# Mutational analysis of a minibinder against a Burkholderia cenocepacia exported phage protein

The target is an exported phage protein from Burkholderia cenocepacia, or possibly one domain of it: MKKLVLLAMLVSGAASAQDAYVMFKGSPATENVSAERYIYVLFKNKPCKLPIANAPYMHKAAIFNTENPDIGCWGKTLDASNAEVLIIGPHGHKSTAALTEFYSATLDKDGTGHLKGRAMSFDEYFSNIKKSQHRSD

The starting binder has 70 residues: MHRQIIRANRSKKRPVLVDDYPFYVEVDEDTGRVRVVIRDISVELSVKLDDEVVIELDGDTIRIRKRRRQ

Backbone model:
């Protein structure tokens, strides 16, 4: 009789890469971006922990565009472009930005972002705008 | 547990991301002091040449310590 103990498999701990949208200073010269360049990191799968009504529809954000770095939340707005995001912090930071300014990335253990392309392409952005112009009011 | 090791260098202030926690690390090369900042929390350490600063996350616990480089 074979006795397989599941404990032998527990060590596959999820030191896995994190999926995020990243905004950073300068242009991407390579497929990698150092964390020291980050302005915002919008985590795709981390919950928003702020005590706000919309928290269930928002996700965690790392905010470097402040005097001190902070942990906040982000979410998409209802803008017709489908590109607009709101970024809020617990200490008064509030900003909007477009997903055309962000890159999809997987983050390493050291915070390095491995870029996968823009979070929203300019072609998609303009297509969304065209669609919104045909809506019936 | 998530960990990042930071060498003292000439950068005065730089973003550091450990897991999903944002920090600034400030190095005062004149005094050998390193300051690690997140939100309204600041931790200061005195370091020597080739010392490392270790930032560790274990759940919601943040540990910031000095480590002598081997």
């Amino acid at each position: 009789m074979k006795k397989l103990v599941l404990l032998a498999m527990l060590v596959s701990g999820a030191a896995s890469a994190q999926d995020a949208y990243v905004m950073f200073k300068g242009s991407p010269a390579t497929e990698n971006v150092s964390a020291e360049r980050y302005i915002y990191v919008l985590f795709k799968n981390k919950p928003c922990k702020l005590p706000i009504a919309n928290a269930p529809y928002m996700h965690k954000a790392a905010i470097f565009n402040t005097e001190n770095p902070d942990i906040g939340c982000w979410g998409k707005t209802l803008d017709a472009s489908n590109a607009e995001v709101l970024i809020i912090g617990p200490h008064g930071h509030k900003s909007t930005a477009a997903l055309t300014e962000f890159y999809s990335a997987t983050l390493d253990k050291d915070g390095t972002g491995h870029l996968k392309g823009r979070a929203m392409s300019f072609d998609e952005y303009f297509s969304n705008i065209k669609k919104s112009q045909h809506r019936s009011d | 547990m998530h960990r990042q090791i930071i060498r003292a260098n000439r950068s005065k202030k730089r973003p550091v991301l450990v897991d999903d926690y944002p920090f600034y690390v400030e190095v005062d090369e004149d005094t050998g002091r390193v300051r690690v900042v997140i939100r309204d929390i600041s931790v200061e350490l005195s370091v020597k040449l080739d010392d490392e600063v270790v930032i560790e996350l274990d759940g919601d616990t943040i540990r910031i310590r000095k480590r002598r480089r081997q």

The site combines the target's Y38, F43 and F64 with a stretch running from T66 to I71. Around them lie the target's polar Q18, basic K46 and K60, and acidic E36 and D110. The binder meets this surface with several strands and their connecting loops.

Every structure and outcome described here is computed, and none comes from a laboratory measurement. Each design is made from and compared with the reference, the best design so far, which is initially the starting binder. Mutations always refer to the binder.

## Q4L, P15N and D20E

Q4 hydrogen-bonds to the backbone of target D110, P15 rests on target E36 and F64, and D20 forms salt bridges with target K46 and K60. The design comes out behind in the prediction. E20 keeps both bridges, but L4 cannot make the hydrogen bond, and binder K13 loses its bond to target E67. These losses may explain the decline.

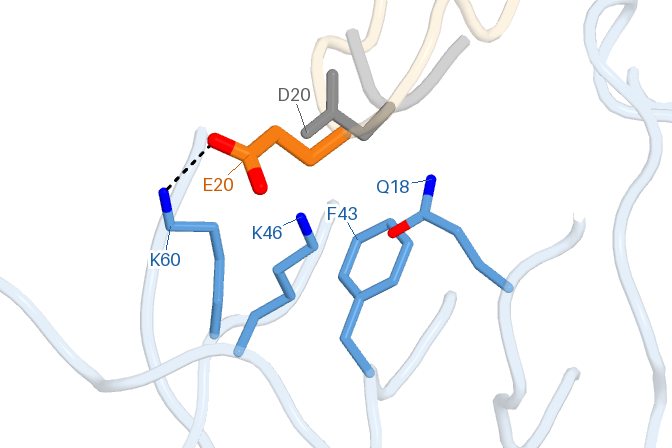
D20E near target F43, K46 and K60, with the old side chain gray, the new one orange and target residues blue. Dashes in these pictures mark polar contacts in a single prediction; only those that persist from model to model count as bonds in the text.

## Y21R, P22K and V37I

On the third strand, Y21 touches target I71 and P22 nestles among target A62, F64 and P69 to I71; on the fourth, V37 meets target N68. The calculation strongly disfavors this combination and finds no reliable pose. A long, charged lysine plausibly fits poorly into the largely nonpolar space around the proline.

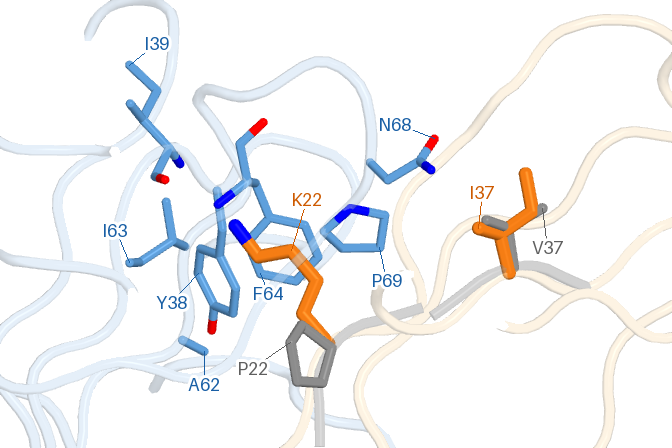
P22K and V37I on the reference pose, near target A62, F64, N68 and P69.

## R14H, D19L and I38E

D19 hydrogen-bonds to target Q18, while R14 only grazes target E36, and I38 grazes target P69 and I71. The result is a much poorer predicted binder with no settled placement. Leucine cannot replace the aspartate's side-chain bond, and a charge at 38 might disturb the binder's fold.

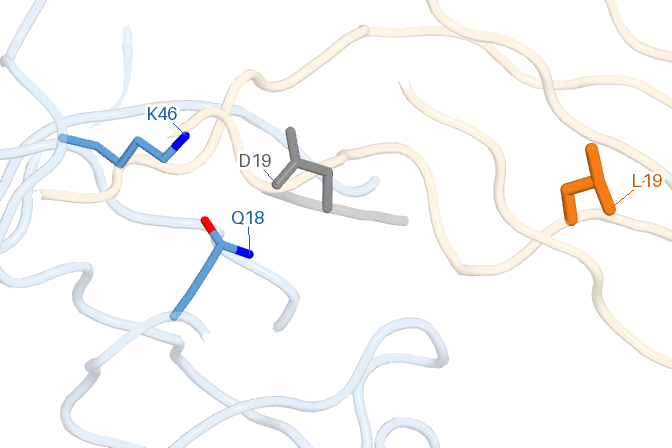
D19L on the reference pose, beside target Q18 and K46.

## Q4N, P15F and L17N

Alongside changes at Q4 and P15, which meet target D110, E36 and F64, this design replaces L17, a second-strand residue lying against target Y38, F43, F64 and G111. It falls far behind in the prediction, and its position becomes uncertain. Burying a polar amide among aromatic rings is a likely cost.

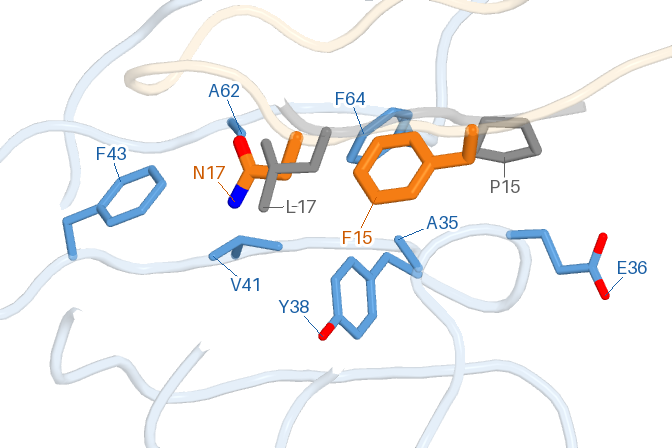
L17N and P15F on the reference pose, near target E36, Y38, F43 and F64.

## Q4I, L17T and P22L

Q4 borders target D110, while L17 and P22 both pack against target F64. The mutations are predicted to be severely damaging, leaving no credible complex. Threonine may underfill one space while leucine crowds the other, although their effects cannot be separated.

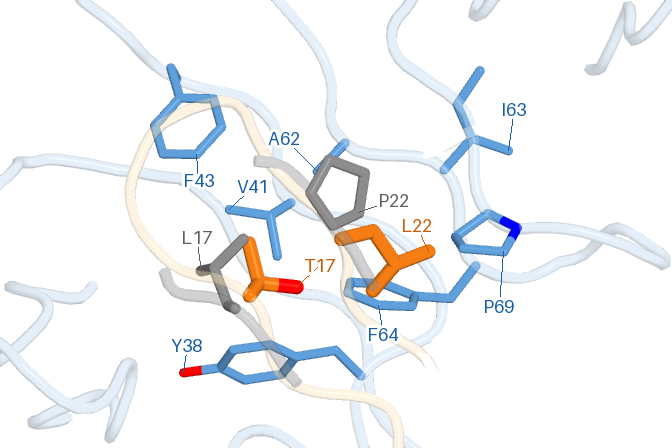
L17T and P22L on the reference pose, near target Y38, F43, F64 and P69.

## P22D and Y24F

P22 and Y24 both lie against target F64 and P69, and Y24 also hydrogen-bonds to the backbone of target F64 and T66. The pair is heavily disfavored by the calculation, with no dependable pose. Phenylalanine lacks the hydroxyl, while aspartate would bring a charge into nonpolar surroundings and close to the target's acidic D70.

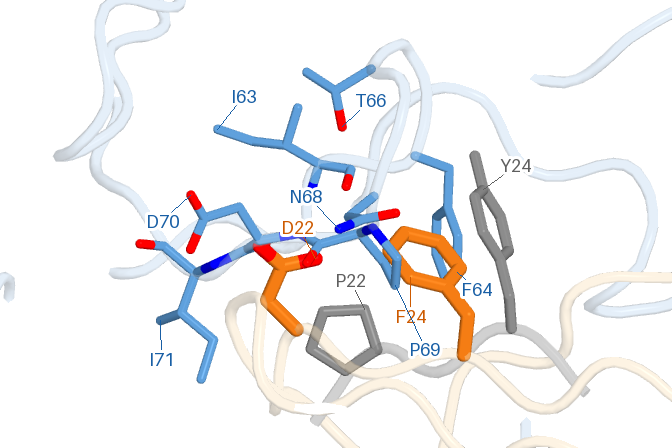
Y24F and P22D on the reference pose, near target F64, T66, P69 and D70.

## F23W and R39K

F23 only brushes target F64 and P69. R39, in a loop, bonds through its backbone to target N68 and P69, forms a salt bridge with target D70 and touches target I71. This is a far poorer predicted binder, and it cannot be placed reliably. Since lysine keeps the charge, the bulkier tryptophan is a possible culprit.

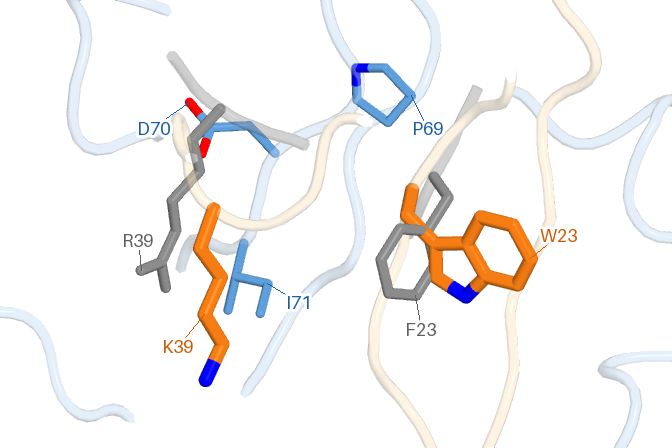
R39K and F23W beside target P69, D70 and I71.

## L17Y, D19A and Y24F

L17 occupies the target's aromatic patch, D19 bonds to target Q18, and Y24 bonds to the backbone of target F64 and T66. The design comes out well behind in the prediction, without a convincing arrangement. Tyrosine may be too large for the leucine's space, and the other mutations both remove hydrogen-bonding groups.

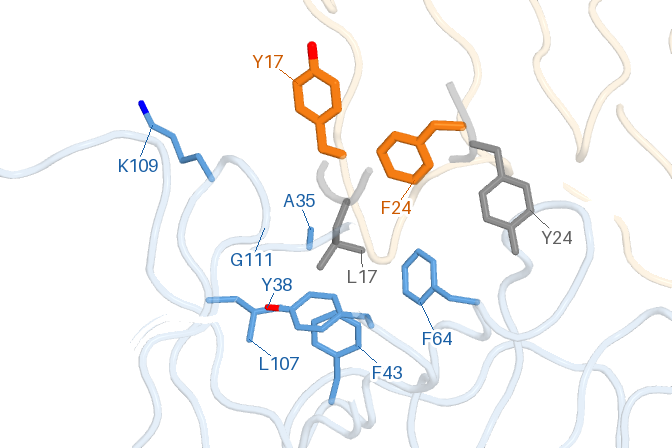
L17Y and Y24F near target Y38, F43, F64 and G111.

## F23H and R39H

Histidine replaces both F23, at the fringe of the interface, and R39, the partner of target D70. The calculation disfavors this by a wide margin and yields no trustworthy pose. The salt bridge would probably weaken, but a more polar ring at 23 could also be responsible.

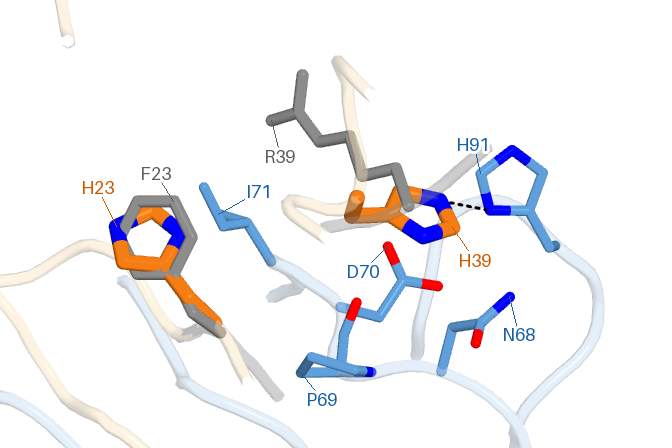
R39H and F23H near target N68, P69, D70 and I71.

## R3S, D20F and Y24F

R3 has no steady partner, D20 pairs with target K46 and K60, and Y24 lies against target F64, N68 and P69. The combination is predicted to be damaging, and its binding mode is unresolved. A phenyl ring at 20 offers the lysines neither a negative charge nor a conventional hydrogen-bond acceptor, which may contribute.

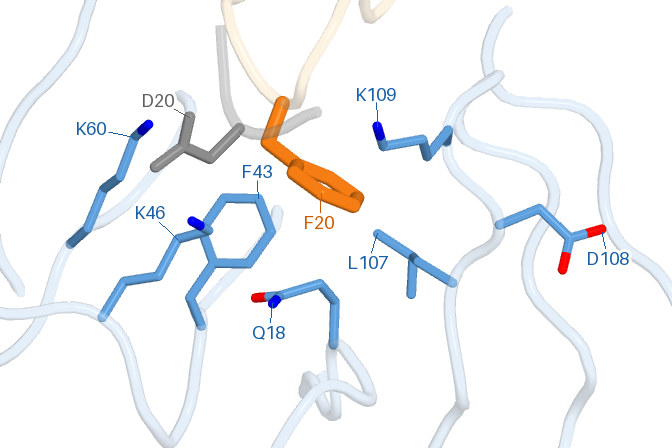
D20F beside target F43, K46 and K60.

## Y21R

Y21 packs against target I71. With arginine here, the design is a poorer predicted binder. R21 scarcely reaches I71, and binder R39 loses contact with it too, suggesting that a ring covers this hydrophobic residue better than a flexible, charged chain.

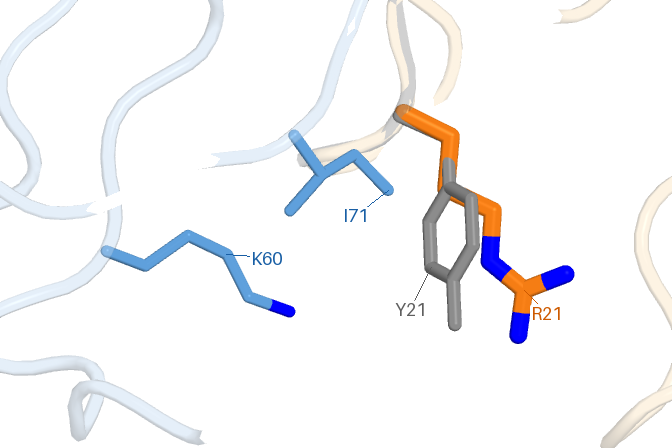
Y21R beside target K60 and I71.

## F23N

F23 makes only glancing contact with target F64 and P69. Asparagine is predicted to be highly damaging, and no clear pose remains. The contacts do not explain this. F23 may instead support the strand carrying binder P22 and Y24, which would also fit the designs with tryptophan and histidine here.

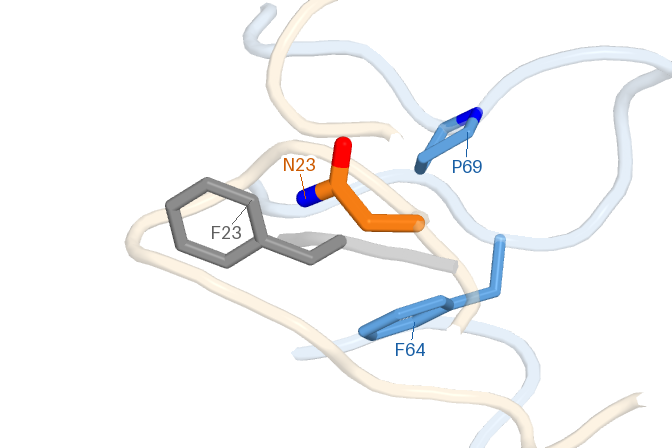
F23N on the reference pose, near target F64 and P69.

## Q4R and Y24F

Q4 hydrogen-bonds to the backbone of target D110, and Y24 to that of target F64 and T66. The design comes out ahead in the prediction and becomes the reference.

Those bonds disappear, but R4 still touches D110, and F24 packs against target F64 and E67 to P69. Binder R14 gains a salt bridge with target E36, while binder R39 leaves target I71. Arginine may suit the acidic D110, though neither mutation can be credited alone. The hydroxyl at 24 appears dispensable, so the earlier designs with Y24F probably suffered from their other mutations.

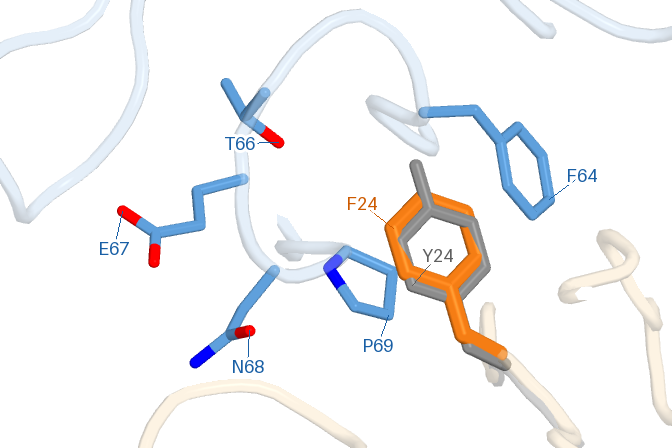
Y24F beside target F64, T66, E67, N68 and P69.

## R39Y

In the reference, R39 rests on target D70 and makes backbone hydrogen bonds to target N68 and P69. Tyrosine is disfavored by the calculation. It retains these interactions and adds contact with target I71, so lost contacts are not the explanation; the ring may be awkward to accommodate.

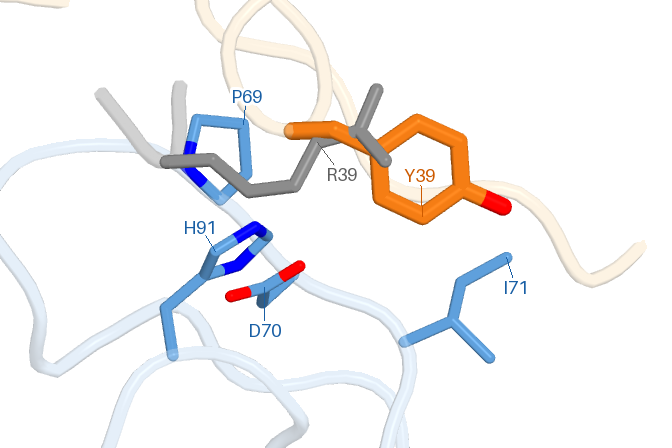
R39Y near target P69, D70, I71 and H91.

## R39G

Glycine removes the same side chain from against target D70. The mutation is predicted to be advantageous and is carried forward. Both backbone bonds survive, and binder I38 now packs against target I71. The position appears to work through its main chain, with glycine perhaps letting the loop settle more closely.

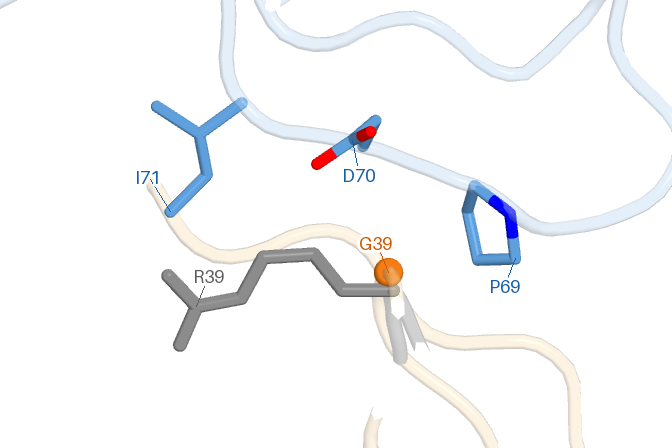
R39G beside target P69, D70 and I71.

## R14K, D19E and F24I

Here R14 pairs with target E36, D19 engages target Q18 and K46, and F24 covers target F64 and E67 to P69. The design falls behind in the prediction. K14 preserves its salt bridge, but E19 keeps only a backbone bond to Q18, and I24 touches only P69. The aspartate's short reach and the ring's breadth may both matter.

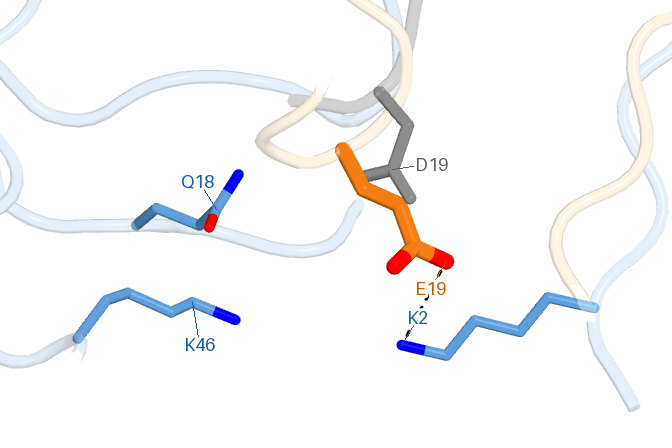
D19E near target Q18 and K46.

## L17I, P22E and G39Q

L17 and P22 flank target F64, and G39 bonds to target N68 and P69. The result is a much poorer predicted binder with no stable placement. Another charge at 22 is a plausible cause, although branching at 17 and a restored side chain at 39 could contribute.

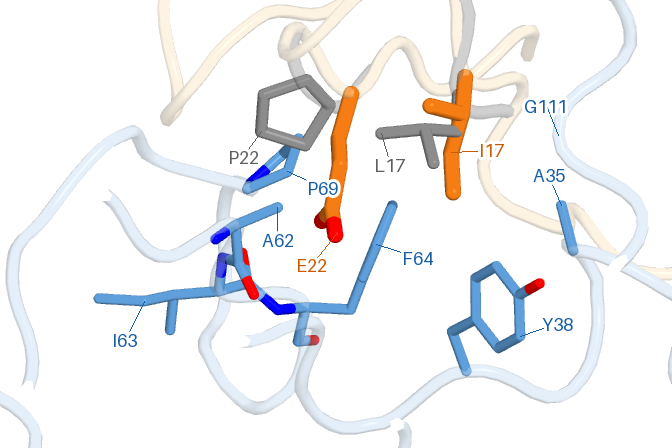
L17I and P22E on the reference pose, near target Y38, A62, F64 and P69.

## D19N and D20P

These loop aspartates engage target Q18, K46 and K60. Replacing both is strongly disfavored by the calculation, which leaves the pose undetermined. The loop loses both negative charges opposite the lysines, and proline may also distort its backbone.

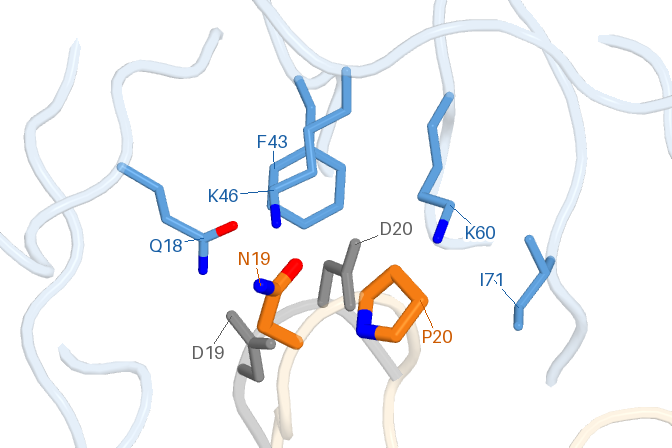
D20P and D19N on the reference pose, near target Q18, F43, K46 and K60.

## D20T, Y21H and E26I

D20 bridges to target K46 and K60, Y21 covers target I71, and E26 has no lasting target contact. This design is a better predicted binder and becomes the reference.

T20 still packs against target F43, K46 and K60, with a hydrogen bond to K60 in place of the salt bridges. H21 stays on I71, while binder F24 loses contact with target E67. The contacts do not explain the gain. Isoleucine at 26 might stabilize its strand, but no mutation is isolated.

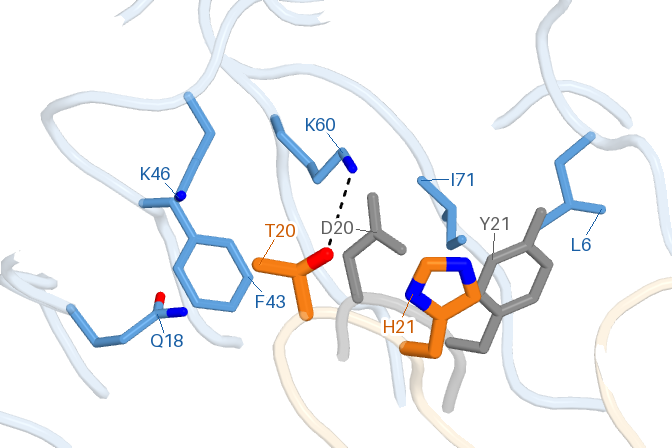
D20T and Y21H near target F43, K46, K60 and I71.

## The resulting design

The best design overall carries Q4R, D20T, Y21H, Y24F, E26I and R39G: MHRRIIRANRSKKRPVLVDTHPFFVIVDEDTGRVRVVIGDISVELSVKLDDEVVIELDGDTIRIRKRRRQ

It comes out far ahead of the starting binder in the prediction, and its interface is modelled with confidence. In this complex, binder R4 hydrogen-bonds to the backbone of target D110, and binder D40 touches target H91.

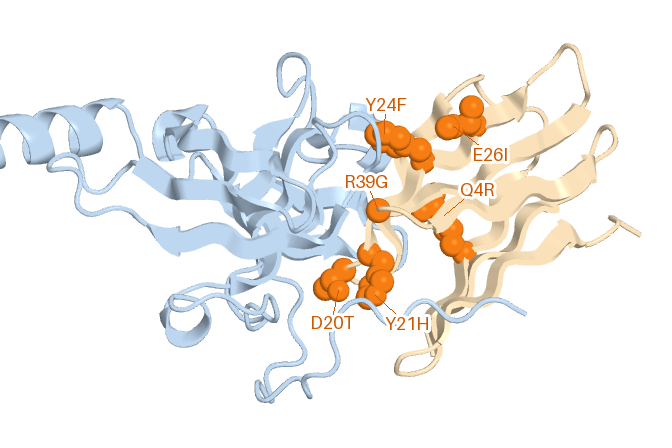
The final complex, with the target pale blue, the binder pale orange and side chains that differ from the start as orange spheres.

## What the target asks of a binder

The predictions favor a nonpolar center around target F64, with binder L17 against the aromatic patch, a compact P22 beside target A62 and P69, and an aromatic ring at 24 that needs no hydroxyl. Every design altering 17 or 22 is a far poorer predicted binder, although each also carries other mutations. F23 is best retained despite its slight contact.

At the edges, the calculation favors glycine at 39, bonded through its backbone to target N68 and P69, and a ring at 21 over target I71. The best design also offers arginines at 4 and 14 to target D110 and E36, aspartate at 19 to target Q18, and a small hydrogen-bond acceptor at 20 to target K60.

The predictions argue against charge at 22, polar or oversized residues at 17, asparagine at 23, arginine at 21, tyrosine at 39, and phenylalanine or proline at 20. Of these, only the substitutions at 21, 23 and 39 are tested alone.